Designing a minibinder against a cyanobacterial pentapeptide repeat protein

A surface built from loops, with aromatic rings scattered among charges of both signs, poses an awkward chemical problem: a binder has to cover the nonpolar patches without cutting polar groups off from both water and a partner. Here such a site, on a pentapeptide repeat-containing protein from Cyanophyceae, was the target of a 63-residue helical minibinder. All structures and outcomes were computed, and none was checked by experiment.

Target sequence: MDESQILAAYEAGERDFSKLELSNANFRGQNFTGASFTGADLRRADFSGATLIEVNFQEANLSEANFRSAVIRDADFSSCELSWANITWANGTGSRFVRAQMQVANFSGANLIDTDFSYSSLRGANLRGTNLRGAKFAGLRTIQDADFSGVKNLDEKTRTYLFAIAEGMHPFTKNVTKETLYQSKGS

Starting binder: MTLQEILDSAKHLFEYFIKEAKKVKKVKDPEKKKRMKAFLINFAIHAVKFLINKYLDYLESKQ

Here is the predicted structure of the unmutated complex.
């Protein structure tokens, strides 16, 4: 199915787009609230500005996908490939990234309230300026080279845990990961 | 971005790539090694795209 067929099917009430080959698809600004893209190939798909509330992306390949300024509230990215994805300025409240591979993903400026990153890889991820209130980080595989500069509302227990496992330096911002977890105003 | 800043970024990204590639040499688990290689290939592709775009922007600023 191509982009126009997907859009027409969604408007007709279809919600199951699992396992489709949709690499490079242009879904900019579209609304797929409640849809399932489970196991889909969405490499380099453009979802910038899209409304994706409660979308199921489980096991999808979203490498290099663009979610800039998208609304991904309560979306499920569990077990996704999200390496190099752009999630900047997204509203990700309540979203799940459980067991996701998010190497070098860019979350800068995103709202990540109540997001679940448990058992995921954030190697080289950019989390600058994100809101992490209630975010879960249990059992992380790694945060090596991640950048947490300016994160908001990160509770003390979680910050201590992340600091203990932090190592390396972000390849693009050049910030040392452990240093990005210091409270700059608490010196 | 000045030409010198682009060159400094290229050096830093290349040094990062070499350091991470050396870690892959030490990995014995074939599935982990495969994932690490895939990461490095994608990193290299994006690093080159980043540098090319910065250089094209530099050229446009000089024309």
């Amino acid at each position: 199915m191509d982009e126009s067929q997907i859009l027409a099917a969604y408007e007709a009430g279809e919600r199951d787009f699992s396992k489709l080959e949709l690499s490079n698809a242009n879904f900019r600004g579209q609304n797929f609230t409640g849809a399932s893209f489970t196991g889909a190939d969405l490499r380099r798909a453009d979802f910038s500005g899209a409304t994706l509330i409660e979308v199921n992306f489980q096991e999808a390949n979203l490498s290099e996908a663009n979610f800039r300024s998208a609304v991904i509230r309560d979306a499920d990215f569990s077990s996704c490939e999200l390496s190099w994805a752009n999630i900047t300025w997204a509203n990700g409240t309540g979203s799940r990234f459980v067991r996701a591979q998010m190497q070098v993903a860019n979350f800068s400026g995103a709202n990540l309230i109540d997001t679940d990153f448990s058992y995921s890889s954030l190697r080289g991820a950019n989390l600058r300026g994100t809101n992490l209130r209630g975010a879960k980080f249990a059992g992380l595989r790694t945060i090596q080279d991640a950048d947490f500069s300016g994160v908001k509302n990160l509770d003390e227990k979680t910050r201590t845990y992340l600091f203990a496992i932090a190592e390396g330096m972000h390849p693009f911002t050049k910030n040392v990961t452990k240093e990005t977890l210091y409270q700059s105003k608490g010196s | 971005m000045t030409l010198q800043e682009i060159l400094d970024s290229a050096k830093h990204l290349f040094e990062y790539f070499i350091k991470e590639a050396k870690k892959v040499k030490k990995v014995k688990d074939p599935e982990k090694k495969k994932r690490m290689k895939a990461f490095l290939i994608n990193f290299a592709i994006h690093a080159v795209k980043f540098l090319i775009n910065k250089y094209l922007d530099y050229l446009e600023s000089k024309q």

Each mutant was made from, and compared with, the best design so far, called the incumbent. Residues belong to the binder unless marked as the target's.

The first mutant was E20K+F43I, a charge reversal in helix 1 and the loss of a ring in helix 2. The starting design had no reliable placement on the target, so neither original residue had assignable contacts. The pair was predicted to be neutral and was not kept. The mutant's placement was also uncertain.

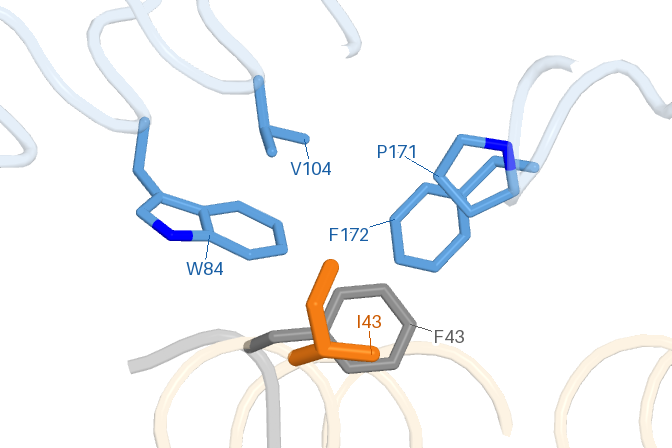
F43I with target W84, V104, P171 and F172; in all close-ups the old side chain is gray, the new one orange and the target's residues blue. Throughout, dashed lines are the polar contacts of just the one model drawn; the text goes by what most predictions agree on, which may be fewer bonds.

K23F+F39H replaced a helix 1 lysine with an aromatic residue and a helix 2 phenylalanine with a more polar ring, again at positions without known partners. The calculation disfavored it, and gave no dependable complex from which to read a cause.

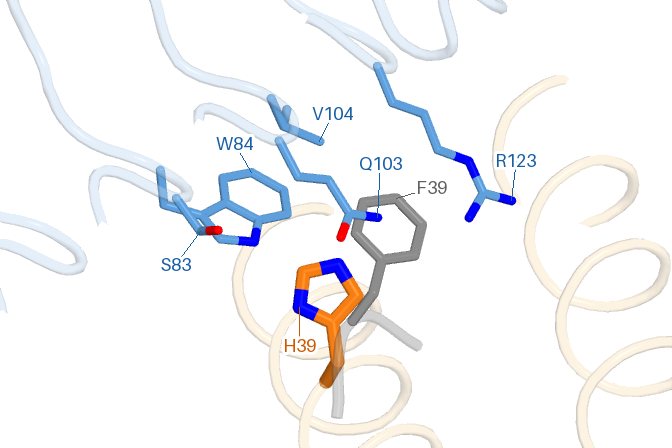
F39H with target S83, W84, Q103, V104 and R123.

Y16I exchanged a helix 1 tyrosine, its contacts undefined, for a branched aliphatic side chain. It underperformed in silico. The ring or its hydroxyl may have been useful, although no interaction could be identified at this stage.

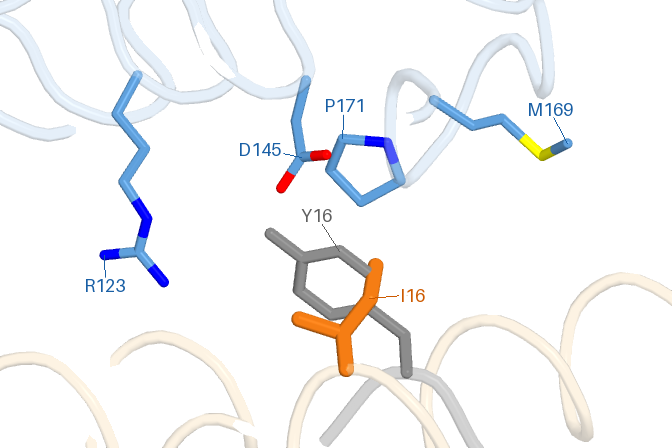
Y16I beside target R123, D145, M169 and P171.

L13I+E20Y altered the branching of a leucine and turned an acid into an aromatic residue, both in helix 1 and neither with an established partner. This was predicted to be deleterious. The binding mode remained unresolved, and the starting design stayed the incumbent.

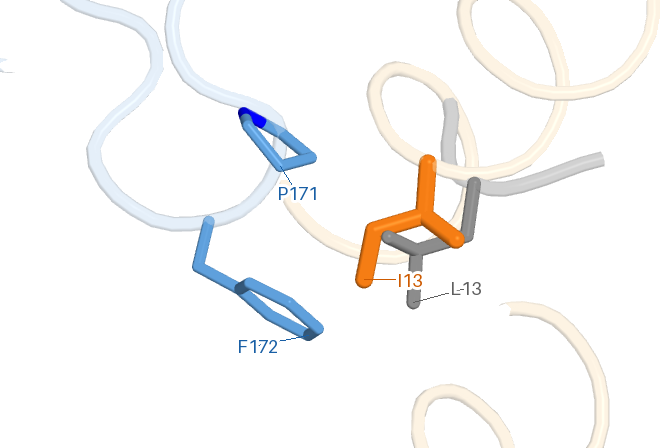
L13I with target P171 and F172.

H12N+H46K replaced a histidine in each helix, neither with assignable contacts, by an amide and a flexible cation respectively. The calculation strongly favored the pair, which became the incumbent and gave a well-defined complex. N12 hydrogen-bonded to the backbone of target F172 and lay against target K174. K46 hydrogen-bonded to target S63 and S83 while resting against target E64 and W84.

A short amide is well suited to an exposed loop backbone, and lysine can lay its methylenes along an indole while its amine reaches polar groups. Either could have helped to fix the binder's position, and the credit could not be divided between them.

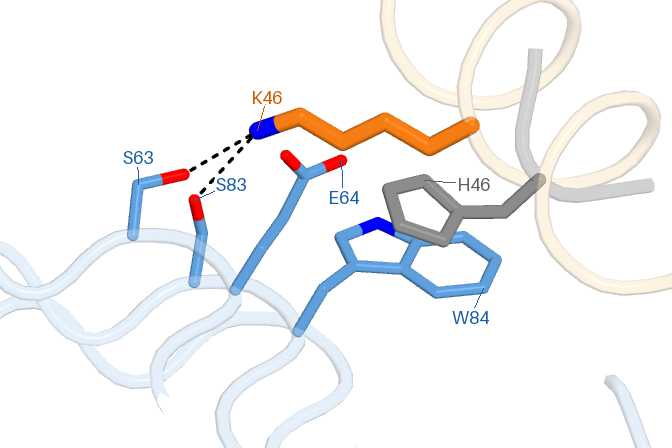
H46K among target S63, E64, S83 and W84.

L13F enlarged a helix 1 leucine that sat against target P171 and F172. The mutant underperformed badly in silico. F13 still touched target F172, but met target P171 through a hydrogen bond between backbones in place of the earlier packing. Elsewhere, N12 gained packing with target F172, K46 lost its bond to target S63, and E20 lost both a salt bridge with target R123 and its proximity to the like-charged target D145. Changes so widespread suggested that the larger ring had shifted the binder, at a cost the new contacts did not repay.

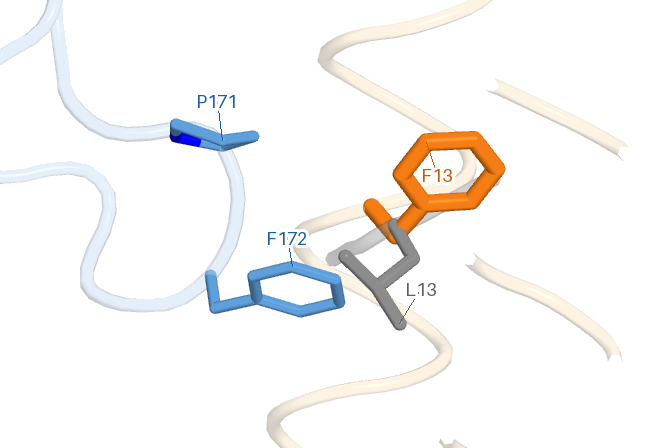
L13F beside target P171 and F172.

L13V+Y16N shortened that same leucine along with Y16, which hydrogen-bonded to target D145 and lay across target D145 and P171. The combination was predicted to be strongly deleterious, and the binder could no longer be placed reliably. Trimming both side chains plausibly removed too much of the surface covering the proline, although this mutant did not separate their effects.

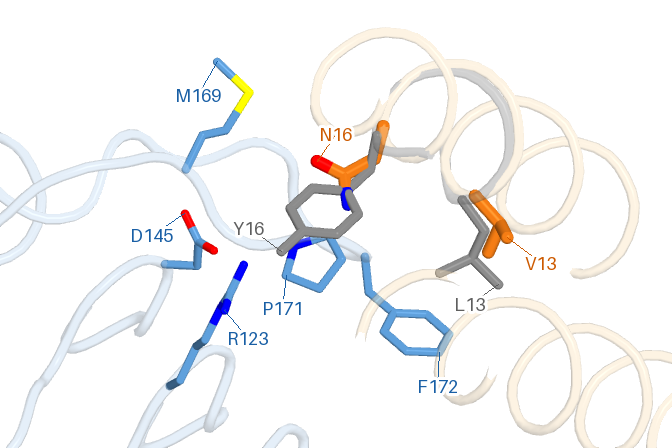
L13V+Y16N, laid onto the earlier design's pose, with target R123, D145, M169, P171 and F172.

M36E put an acid in place of a helix 2 methionine that had no consistent contact with the target. It outperformed the incumbent in silico and was carried forward. E36 formed a salt bridge with target R123. Since this was the only substitution, the gain belonged to it, most likely because an otherwise idle position now offered a carboxylate to a nearby guanidinium group.

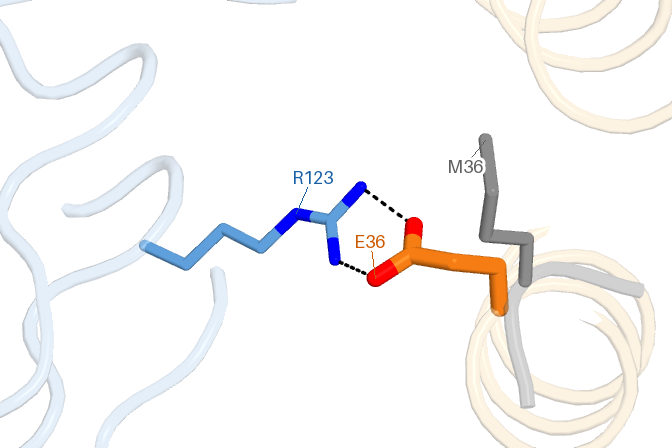
M36E with target R123.

N12Y+F39M changed the asparagine that engaged the backbone of target F172 and touched target K174, together with a phenylalanine that leaned on target Q103 and R123. The calculation heavily disfavored the mutant and yielded no trustworthy binding mode. Loss of the compact amide, or of a flat ring suited to lying against glutamine and arginine, could have been responsible.

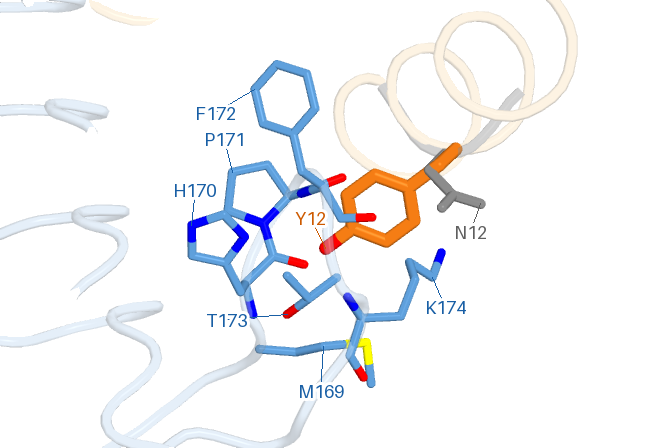
N12Y, laid onto the earlier design's pose, with target M169, H170, P171, F172, T173 and K174.

K46I replaced the lysine that, in the current incumbent, ran alongside target E64 and W84 and hydrogen-bonded to target S83. It was predicted to be highly deleterious, and the defined complex disappeared. Isoleucine is hydrophobic but short, branched and uncharged, so the position appeared to need lysine's reach or its charged tip as well as nonpolar surface for the tryptophan.

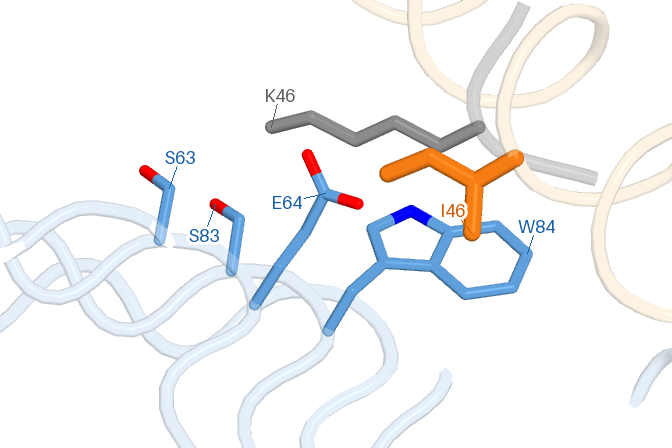
K46I among target S63, E64, S83 and W84.

Y16W+E36R enlarged the ring lying on target D145 and P171 and reversed the charge paired with target R123. In silico the mutant underperformed by a wide margin, with no settled position on the target. An arginine facing another arginine was an obvious suspect, but the tryptophan, which lacks tyrosine's hydroxyl, could not be cleared on this evidence.

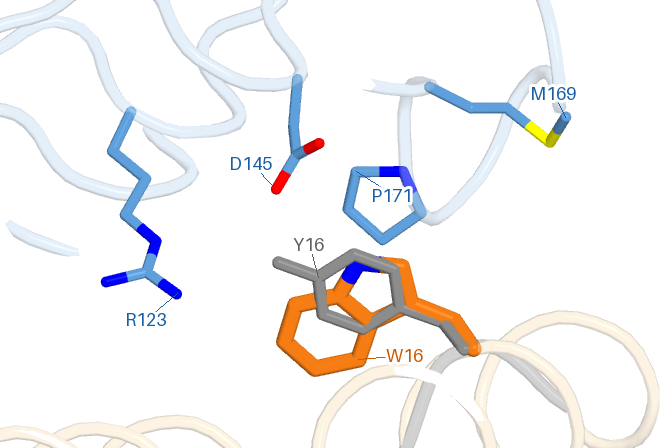
Y16W, laid onto the earlier design's pose, with target R123, D145, M169 and P171.

Y16V placed a small aliphatic residue where tyrosine bonded to target D145 and covered target P171. This was strongly disfavored by the calculation, and the binder's orientation became uncertain. Valine has no side-chain donor and probably could not span the same surface. The result agreed in direction with Y16I in the starting design.

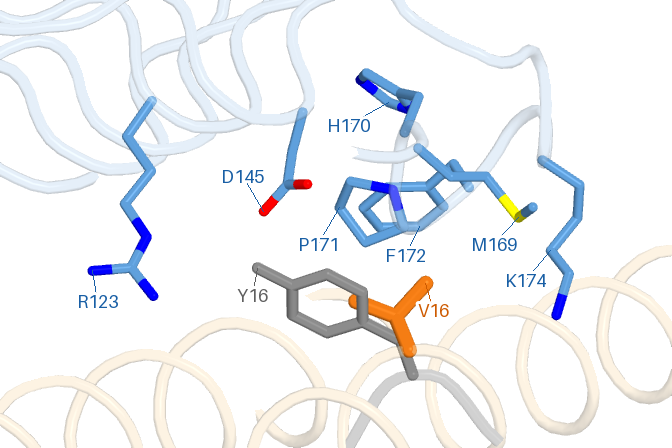
Y16V, laid onto the earlier design's pose, with target R123, D145, M169, H170, P171, F172 and K174.

Y16N, this time alone, gave the same position beside target D145 and P171 a small polar side chain. It too was predicted to be strongly deleterious and left no dependable complex. Hydrogen-bonding ability was evidently not enough without the length and surface of a ring. This substitution might therefore have sufficed to explain L13V+Y16N, leaving the effect of L13V unknown.

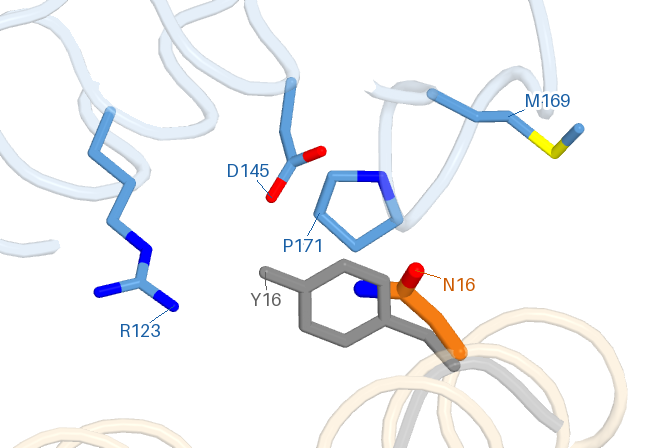
Y16N, laid onto the earlier design's pose, with target R123, D145, M169 and P171.

E20N+K49R altered residues in mixed electrostatic surroundings. E20 in helix 1 formed a salt bridge with target R123 but lay near target D145, while K49 in helix 2 paired with target E64 but lay near target R44. The mutant was predicted to be beneficial and became the incumbent.

N20 only grazed target R123 and Q144. R49 kept the salt bridge and added close packing with target E64, though it was still near target R44. Elsewhere, L13 gained contact with target W84, and K46 lost its hydrogen bond to target S83. Neutralizing position 20 may have relieved repulsion from target D145 while E36 continued to pair with target R123, and the broader arginine may have fitted target E64 better. Neither substitution was tested alone.

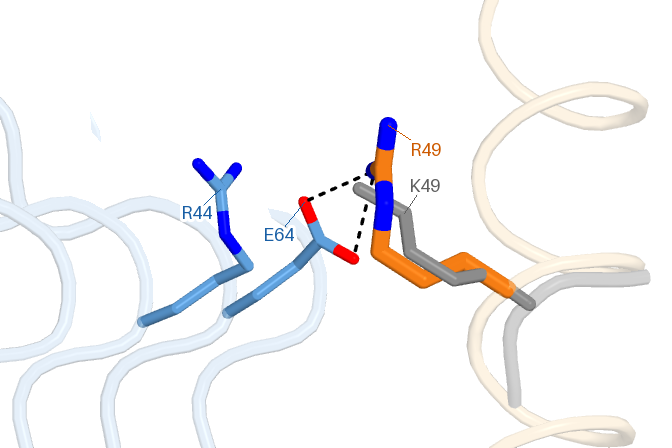
K49R with target R44 and E64.

Y16W+K19Y changed the tyrosine on target D145 and P171 and a helix 1 lysine that only brushed target M169. The pair came out neutral in the calculation, so the incumbent stayed. W16 lay against target D145, M169 and P171, and hydrogen-bonded to the backbone of target M169 in place of the bond to target D145. Y19 made no persistent contact, and L13 lost touch with target W84.

A different large aromatic residue with a donor thus seemed acceptable at position 16. That pointed to E36R as the likelier problem in Y16W+E36R, although the two mutants differed at other positions too.

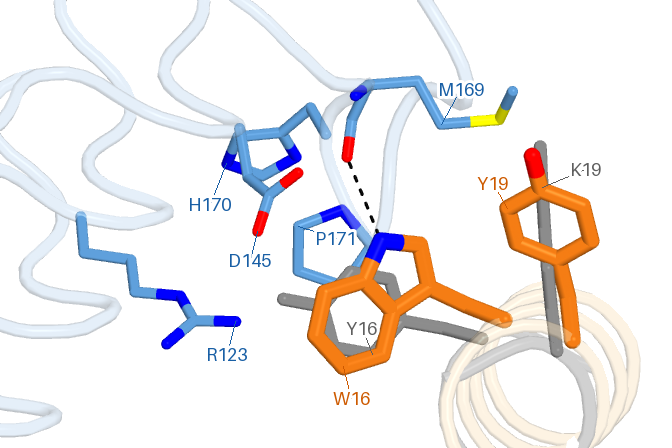
Y16W+K19Y with target R123, D145, M169, H170 and P171.

N12Y+N42Q replaced the asparagine that bonded to the backbone of target F172 and touched target K174, and lengthened a helix 2 amide in marginal contact with target S83. The calculation disfavored it sharply. Y12 still rested on target K174 but made no backbone hydrogen bond, and Q42 had no regular partner. The missing bond was the most plausible cause and fitted the result for N12Y+F39M, though N12Y had a companion substitution both times.

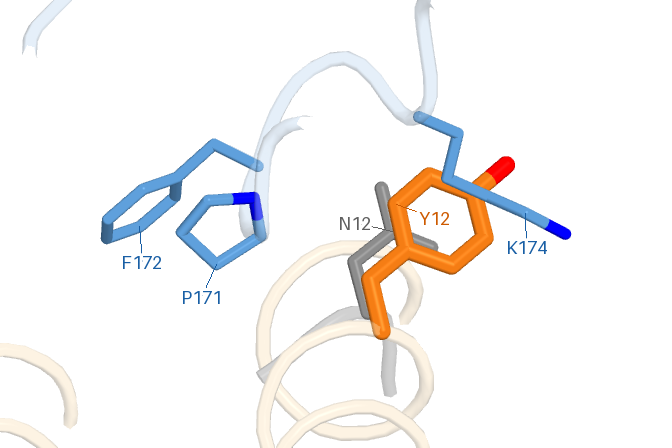
N12Y beside target P171, F172 and K174.

F39I+F50L made two helix 2 aromatic residues aliphatic: F39, which lay against target Q103 and R123, and F50, which met target W84 and F172. The mutant greatly underperformed in silico and could not be positioned with confidence. Hydrophobicity alone apparently did not replace the size and flat face of phenylalanine at one or both positions.

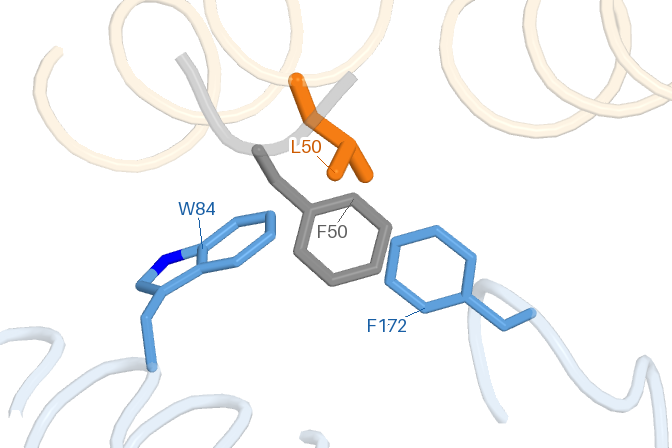
F50L with target W84 and F172.

A47K+F50Y put a long cation in place of a helix 2 alanine touching target W84, and added a hydroxyl to the ring that contacted target W84 and F172. The pair was predicted to be severely deleterious, and no clear binding mode remained. Lysine may have crowded the tryptophan, or the hydroxyl may have been buried without a partner; the contacts could not distinguish these possibilities.

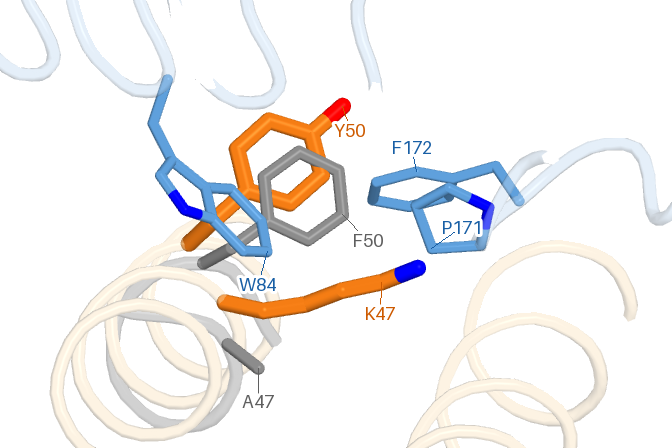
A47K+F50Y, laid onto the earlier design's pose, with target W84, P171 and F172.

The best design overall was H12N+E20N+M36E+H46K+K49R, which far outperformed the start in silico and had a confidently predicted interface.

Final binder: MTLQEILDSAKNLFEYFIKNAKKVKKVKDPEKKKREKAFLINFAIKAVRFLINKYLDYLESKQ

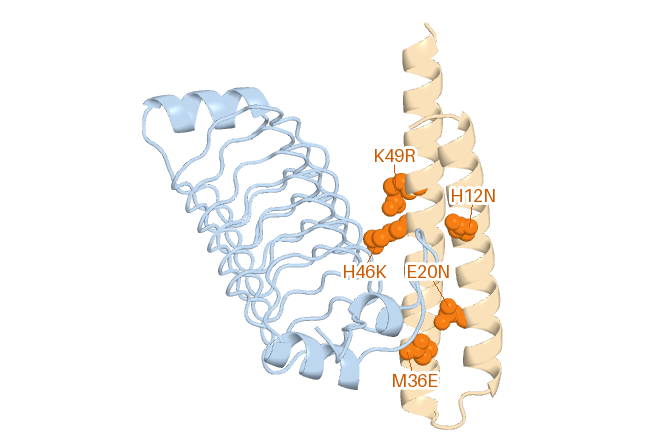
The whole final complex, with the target pale blue, the binder pale orange and the side chains that differ from the start as orange spheres.

Taken together, the predictions favored a closely fitted nonpolar center over target W84, P171 and F172. L13 touched all of these, F43 met target W84, V104 and P171, A47 and F50 lay against target W84, and S9 and F50 contacted target F172. To one side, F39 covered target Q103 and R123. Leucine was preferred to phenylalanine at position 13, and position 16 called for a large aromatic residue with a hydrogen-bond donor, either tyrosine or apparently tryptophan. Support for F39, A47 and F50 came from their contacts and from paired substitutions, while F43 was never varied within a defined complex.

Around that center, the predictions favored matched polar groups: a small amide at position 12 for the backbone of target F172, an acid at 36 for target R123, and long cations at 46 and 49 near target E64, with arginine at 49 favored together with a neutral residue at 20. E15, which was never varied, added a salt bridge with target K174. The changes to avoid, by these calculations, were a bulky ring at 13, smaller nonaromatic residues at 16 and a branched hydrophobic residue at 46. Paired substitutions also argued, less certainly, against tyrosine at 12, a positive charge at 36, removing the rings at 39 and 50, and adding bulk or polarity at 47 and 50 beside target W84.